Scientist: A proline sits just past a loop rich in serine and glycine on our target, precorrin-2 dehydrogenase from Bacillaceae, and an 82-residue minibinder is modelled against it.

The target sequence is: MTTPLMIKLDAKKCVIFGGGKVATRKVKFLLEEGADLTIISENISEELQALIPRFHYVNISINNFDEILTYIPTNCFLAVVATNNRELNERIANKVSIHVPLINIVDNQYSSNFYFPAYIKQGHLKIAVSTSGASPKLAKTIKQHLQKEFGPEYKDYLEQLQTEREWALRNLHTETERKAHLQKITKFPLNKER

The starting binder is: GRLAEVDKAYKRAREELDLEHDDADFANTDFRTVAGVLEVLKFWADDLREQGDTPEGRRKYAELKAIMREYLTDEEYEAVTR

A model of the two together, with the target as the first chain:
Amino acid sequence: MTTPLMIKLDAKKCVIFGGGKVATRKVKFLLEEGADLTIISENISEELQALIPRFHYVNISINNFDEILTYIPTNCFLAVVATNNRELNERIANKVSIHVPLINIVDNQYSSNFYFPAYIKQGHLKIAVSTSGASPKLAKTIKQHLQKEFGPEYKDYLEQLQTEREWALRNLHTETERKAHLQKITKFPLNKER
Amino acid sequence: GRLAEVDKAYKRAREELDLEHDDADFANTDFRTVAGVLEVLKFWADDLREQGDTPEGRRKYAELKAIMREYLTDEEYEAVTR
């Protein structure tokens, strides 16, 4: 059974094995979350090439297992194993898992210890959806519903609330005053009568 | 065997059509079995069929069916496209 957690990835060392479509989606996600990302692959897509130098690219054959370990960053926090070869992925995972606390192997739920959920982001607003495997269809439907309900206007609104919080911390002298002010300016839903 | 062929269809569809599934809701799927891989193929087929109102949805569904026709038996194909 999985449990939702919010994980701090900013400046955390992360490694991805692979350079295909699956790897590309994880690269974009981890870079957006501010990870210090290394990609180990013989080849990367044109889309990934366009993102260099936003990540460290190690262009080697991933069949060179002794060499692979030398490129895993010291204190690596998270690994994604996403080559198109299931046996290779298992061998990589066996070598890597003793050095990295969080590991996800594509299409290998037994060896993974974390999973990517259905996910919505509007700036500081982040919503993860999972039905714990009961209904992938329902999880997707809920995500689509939430995307409609929590639109892009939440990005600017939360930036405004962050600014108001910073002002209150500097200018209001008690916790009671700060709480009252922040409660006064908080709206939900933003389009309550729509 | 059959798993190898079904897995070829799955891997091609995933890469060529840029299809994905949320890991967390397939956390109990056993990708070492034909049934497990077909479950994800069916999920994609159902999703693309629901997008039949757009040209892109129709194109991707047709391409998915072509890939599956190449690798799946008639019984496997019927199970995922019904």

How do they meet?

Colleague: That proline is the target's Pro136. The binder's first helix faces target Lys21, Asn84 and Arg86. A long binder loop then runs past target Arg25, Phe116 and Pro136, and the second helix reaches target Lys137 and Lys140. All structures and outcomes here are computed, with none measured experimentally.

Scientist: What happens with K11Y in the first helix and D23E in the loop?

Colleague: The calculation favors this variant, which becomes the working design. Lys11 sat near the target's like-charged Arg86, whereas Tyr11 rests against it and hydrogen-bonds to target Asp107, although binder Tyr10 and Arg14 lose their bonds to that aspartate. The longer Glu23 keeps the bonds to target Asn104 and Phe116 and adds a salt bridge to Lys26. Either change could explain the gain.

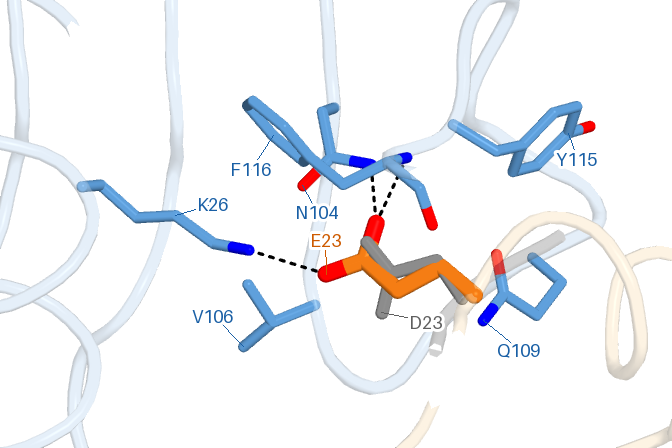
D23E is shown near target Lys26, Asn104 and Phe116, with the old side chain gray, the new one orange and target residues blue. Each close-up shows one of several predicted models, with close polar atoms joined by dashes; the text follows the consensus of the predictions, so the two can differ.

Scientist: And R14F in the first helix with D25F in the loop?

Colleague: That pair is disfavored. Phe14 lies against target Val22, Ala82 and Val106 but loses arginine's hydrogen bonds to Thr83 and Asn84. Asp25 was bonded to target Ser130, Thr131 and Gly133, while Phe25 only grazes Pro136. The new greasy contacts apparently cannot replace the polar ones.

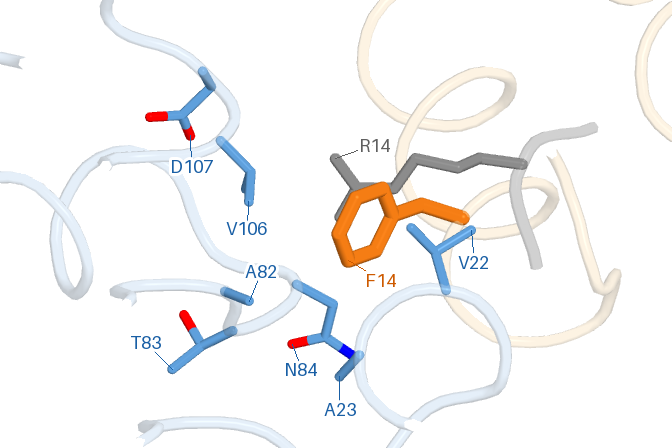
R14F is shown with target Val22, Ala82, Thr83, Asn84 and Val106.

Scientist: How about D7G, early in the first helix, with D25P?

Colleague: The calculation strongly disfavors it. Gly7 gives up the salt bridge to target Arg86. Pro25 touches target Pro136 and Ala139, but has no carboxylate to accept hydrogen bonds from the loop around Thr131. Both losses plausibly matter.

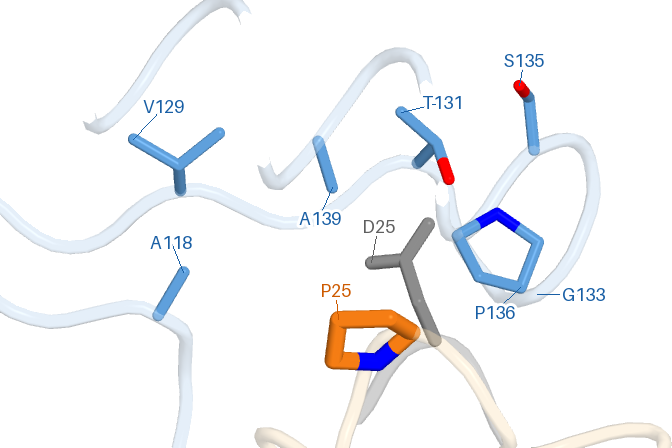
D25P is shown with target Thr131, Gly133, Pro136 and Ala139.

Scientist: What do Y11R and E15D do, a helical turn apart?

Colleague: They are disfavored. Arg11 puts positive charge back beside target Arg86 and loses the hydrogen bond to Asp107. Glu15 lay along target Gly20 and Lys21 and bonded to Asn84. The shorter Asp15 has only a backbone hydrogen bond to Lys21, suggesting that reach matters.

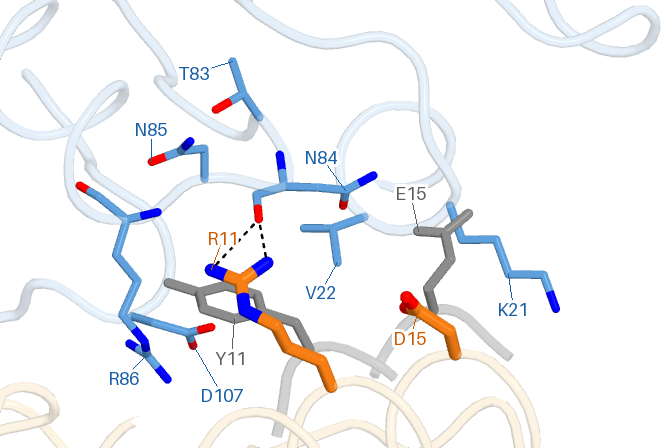
Y11R and E15D are shown with target Lys21, Asn84, Arg86 and Asp107.

Scientist: Suppose we combine D7H with D22R in the loop.

Colleague: That variant is heavily disfavored. His7 touches target Arg86 without the salt bridge. Arg22 keeps aspartate's contacts with target Pro117 and Ala118 but brings positive charge near Lys143. Next door, binder Glu23 loses its hydrogen bonds to target Asn104 and Phe116, so the damage may spread along the loop.

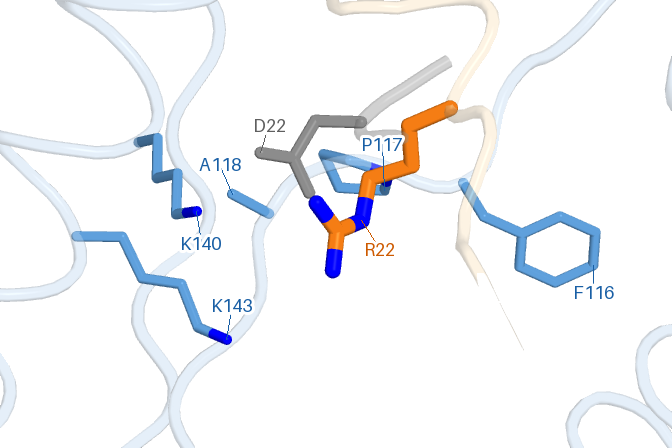
D22R is shown with target Pro117, Ala118 and Lys143.

Scientist: What about D7W with the loop change E20Q?

Colleague: The calculation disfavors them. Trp7 leans on target Arg86 and Asp107, and Gln20 still touches target Arg25, but both neutral side chains forfeit a salt bridge. These arginines seem to prefer acidic partners.

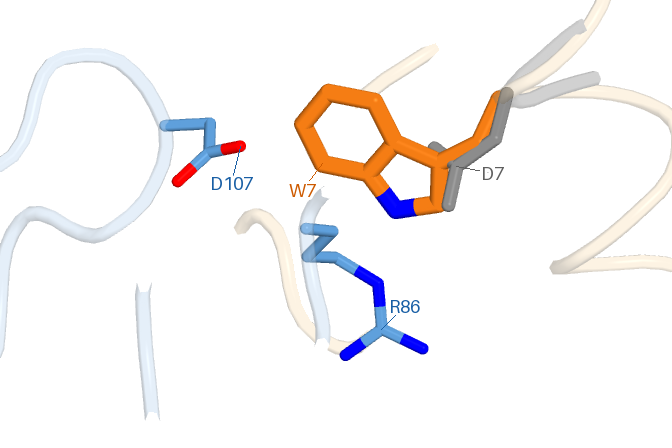
D7W is shown with target Arg86 and Asp107.

Scientist: And Y11R with F43Y in the second helix?

Colleague: This one is disfavored. Tyr43 meets target Pro136 as phenylalanine did. Arg11 is left with a hydrogen bond to the backbone of target Asn84, and binder Arg14 and Glu15 lose theirs to that residue. Position 11 is the likelier cause, though it is not isolated.

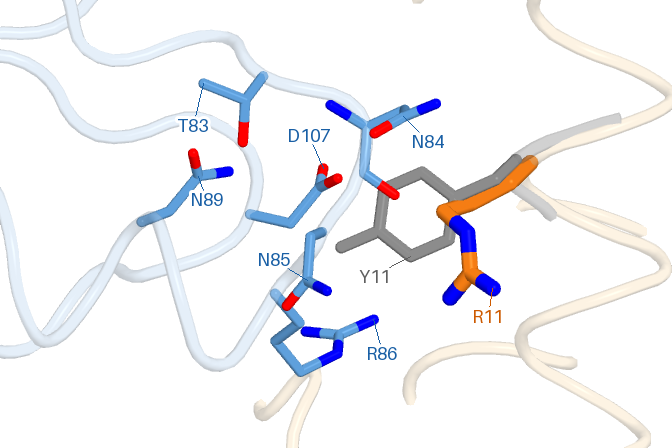
Y11R is shown with target Asn84, Arg86 and Asp107.

Scientist: How does D7Q fare with F31D, late in the loop?

Colleague: It is disfavored by the calculation. Gln7 touches target Arg86 but cannot pair charges with it. Phe31 covered target Asp107 and Gln109, while Asp31 instead bonds to the backbone of Asn108 and Gln109. Those bonds apparently fail to offset the lost ring and salt bridge.

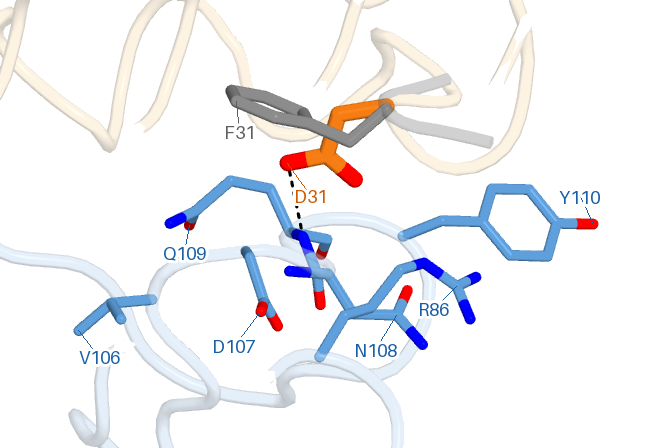
F31D is shown with target Asp107, Asn108 and Gln109.

Scientist: What comes of E20D and D22P, both in the loop?

Colleague: The pair is favored and joins the working design. Asp20, though shorter, keeps the salt bridge to target Arg25. Pro22 holds on to target Ala118 and trades Pro117 for Pro136. Proline may also stiffen the loop in a suitable shape, but the two contributions cannot be separated.

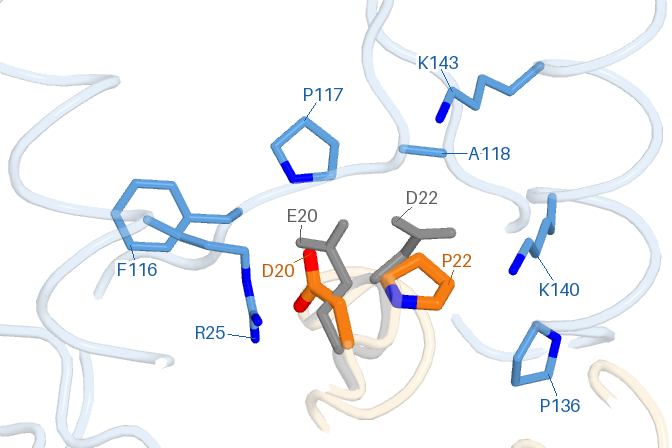
D22P and E20D are shown with target Arg25, Pro117, Ala118 and Pro136.

Scientist: What if we make E15I and E23L?

Colleague: The calculation disfavors that by a wide margin. Ile15 touches target Asn84 but loses the hydrogen bonds to it and to Lys21. Leu23 keeps the backbone pairing with target Phe116, yet cannot bond to Lys26 or Asn104. Backbone pairing alone seems insufficient.

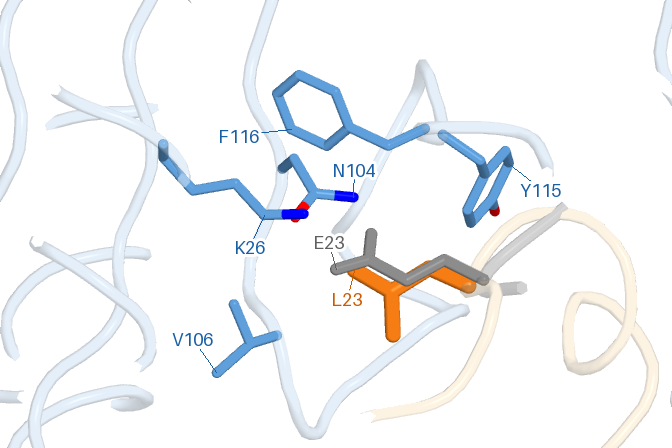
E23L is shown with target Lys26, Asn104 and Phe116.

Scientist: And E15R with E23M, at the same positions?

Colleague: They are strongly disfavored. Arg15 merely brushes target Lys21 and Asn84. Met23 reaches target Lys26, Val106 and Phe116, but without glutamate's salt bridge or its bond to Asn104. Length alone does not appear to replace these two carboxylates.

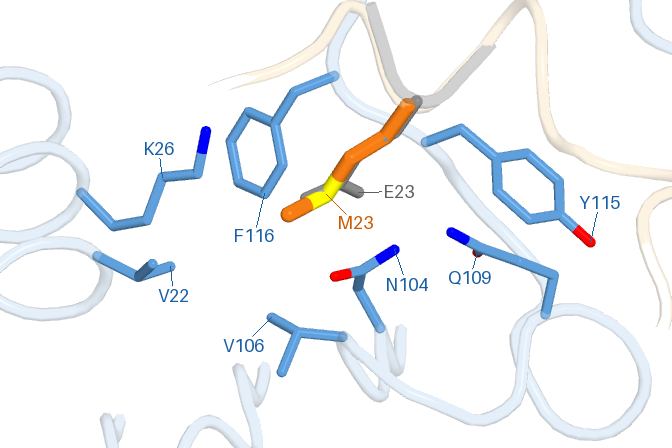
E23M is shown with target Lys26, Asn104, Val106 and Phe116.

Scientist: What about H21I in the loop and V34P in the second helix?

Colleague: The calculation favors them, and the working design takes both. Neither position has a lasting target contact before or after, so direct contacts do not explain it. Binder Glu23 gains contact with target Tyr115 and regains a bond to the backbone of Phe116, which may reflect a better loop shape.

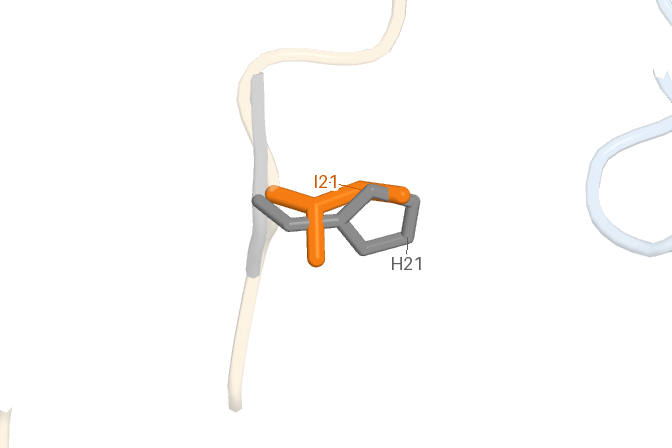
H21I is shown, with no target residue close enough to be drawn.

Scientist: How do Y11R and P22D do together?

Colleague: They are sharply disfavored. Asp22 leaves target Pro136, though it gains a salt bridge to Lys143 and a bond to Ala118. Arg11 loses tyrosine's contacts and sits by the like-charged target Arg86, while binder Ala24 loses its backbone pairing with target Phe116. A new salt bridge does not guarantee better predicted binding.

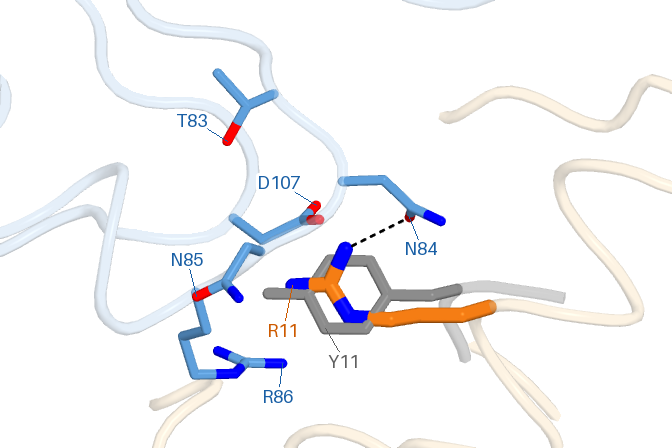
Y11R is shown with target Asn84, Arg86 and Asp107.

Scientist: And R32G at the loop's end with E50H in the second helix?

Colleague: The calculation is about neutral, so the working design stays. Gly32 drops the contact with target Tyr110, and His50 drops the salt bridge to target Lys137. Both interactions look dispensable.

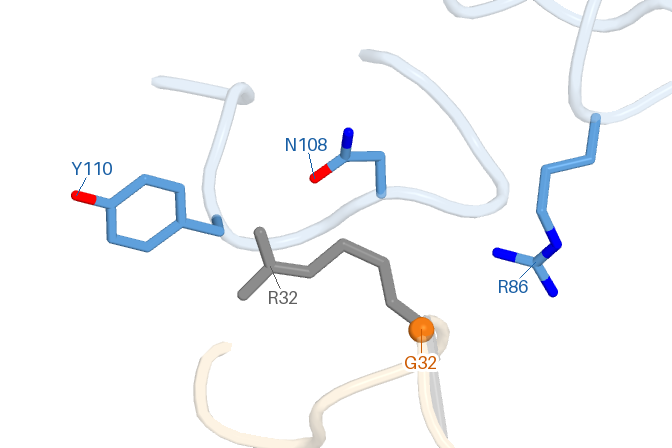
R32G is shown with target Arg86, Asn108 and Tyr110.

Scientist: What does the loop change D30P do alongside F43E?

Colleague: That variant is strongly disfavored. Pro30 only skims target Tyr110, which Asp30 rested against. Phe43 covered target Pro136 and Lys140, whereas Glu43 leaves both and touches Lys137. Losing that nonpolar cover may be costly, though proline could also distort the loop.

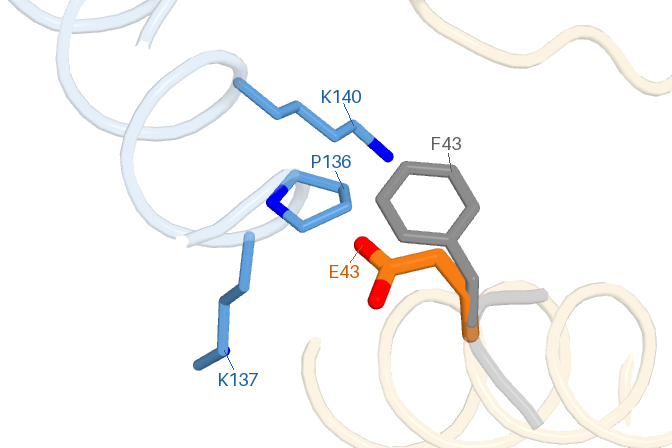
F43E is shown with target Pro136, Lys137 and Lys140.

Scientist: How about L19A and P22I in the loop?

Colleague: The calculation heavily disfavors the pair. Ala19 keeps the backbone bond to target Arg25. Ile22 leaves target Pro136 but touches Pro117, Ala118, Ala139 and Lys140, while binder Phe43 loses Lys140. The contacts do not readily explain so large a drop, and leucine or proline may help shape the loop.

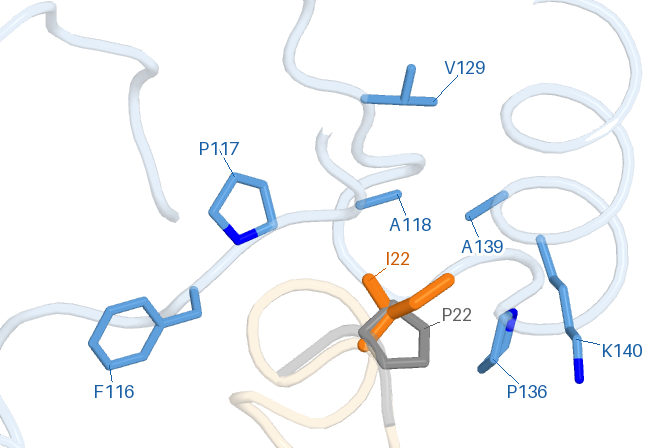
P22I is shown with target Pro117, Ala118, Pro136, Ala139 and Lys140.

Scientist: And the neighboring changes F31I and R32T?

Colleague: They are neither favored nor disfavored, and are not adopted. Ile31 preserves phenylalanine's contacts with target Arg86, Asp107 and Gln109, so an aromatic ring seems unnecessary. Thr32 touches target Asn108 instead of Tyr110.

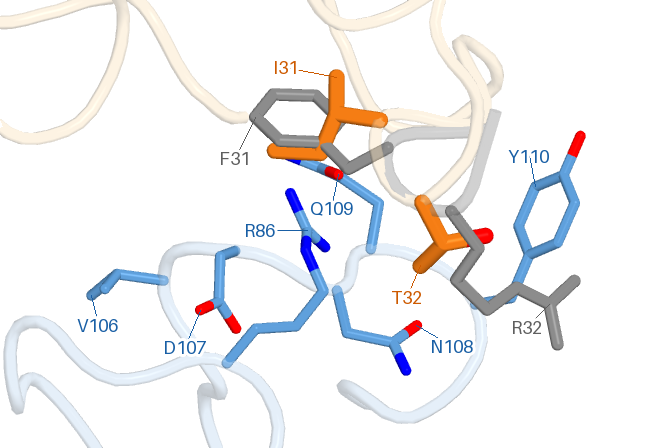
F31I and R32T are shown with target Asp107, Asn108, Gln109 and Tyr110.

Scientist: What happens with D7T and D18F, early in the loop?

Colleague: The calculation disfavors them. Thr7 hardly reaches target Arg86, and Phe18 lies against target Lys21 and Arg25 without aspartate's salt bridge to the latter. Again, removing acids opposite arginines is a plausible cause.

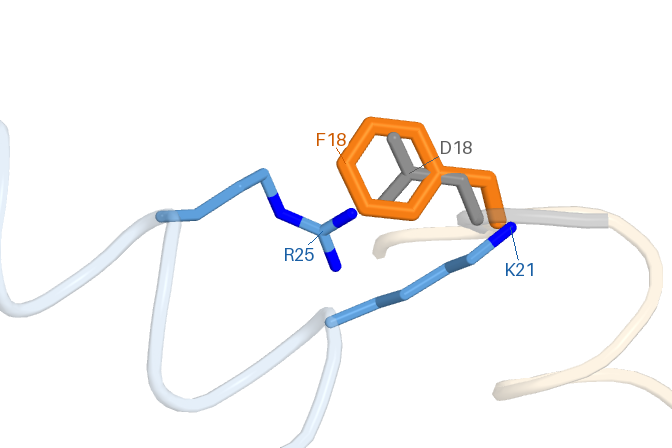
D18F is shown with target Lys21 and Arg25.

Scientist: Which design comes out best overall?

Colleague: The one carrying K11Y, E20D, H21I, D22P, D23E and V34P. The calculation strongly favors it over the start, and its predicted interface is confident.

Its sequence is: GRLAEVDKAYYRAREELDLDIPEADFANTDFRTPAGVLEVLKFWADDLREQGDTPEGRRKYAELKAIMREYLTDEEYEAVTR

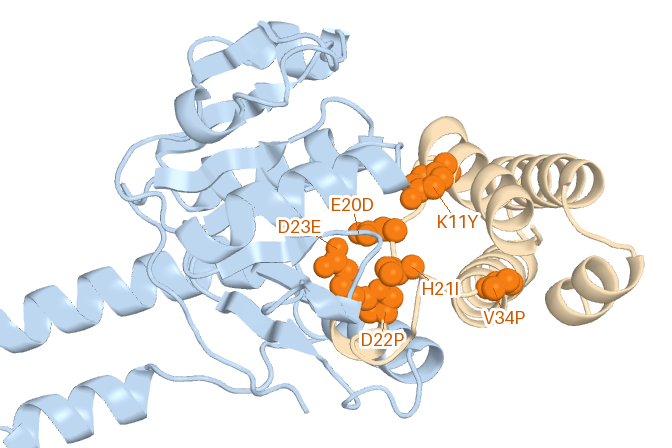
The whole final complex is shown with the target pale blue, the binder pale orange and side chains that differ from the start as orange spheres.

Scientist: So what does this target want from a binder?

Colleague: The predictions favor acids facing its basic residues: binder Asp7 at target Arg86, Asp18 and Asp20 at Arg25, and Glu23 at Lys26 and Asn104. They favor a loop whose backbone pairs with target Phe116, with binder Asp25 hydrogen-bonded around target Thr131. In the first helix, binder Tyr11, Arg14 and Glu15 gather around target Asn84, while binder Pro22 and Phe43 give nonpolar cover to target Pro136. Binder Ile21 and Pro34 may help indirectly. Position 31 accepts isoleucine as well as phenylalanine, and 32 and 50 look tolerant.

The predictions argue against arginine at binder positions 11, 15 or 22, acid at 31 or 43, and trading the bonded carboxylates for neutral or greasy side chains. Since the changes came in pairs, each single-position preference remains an inference.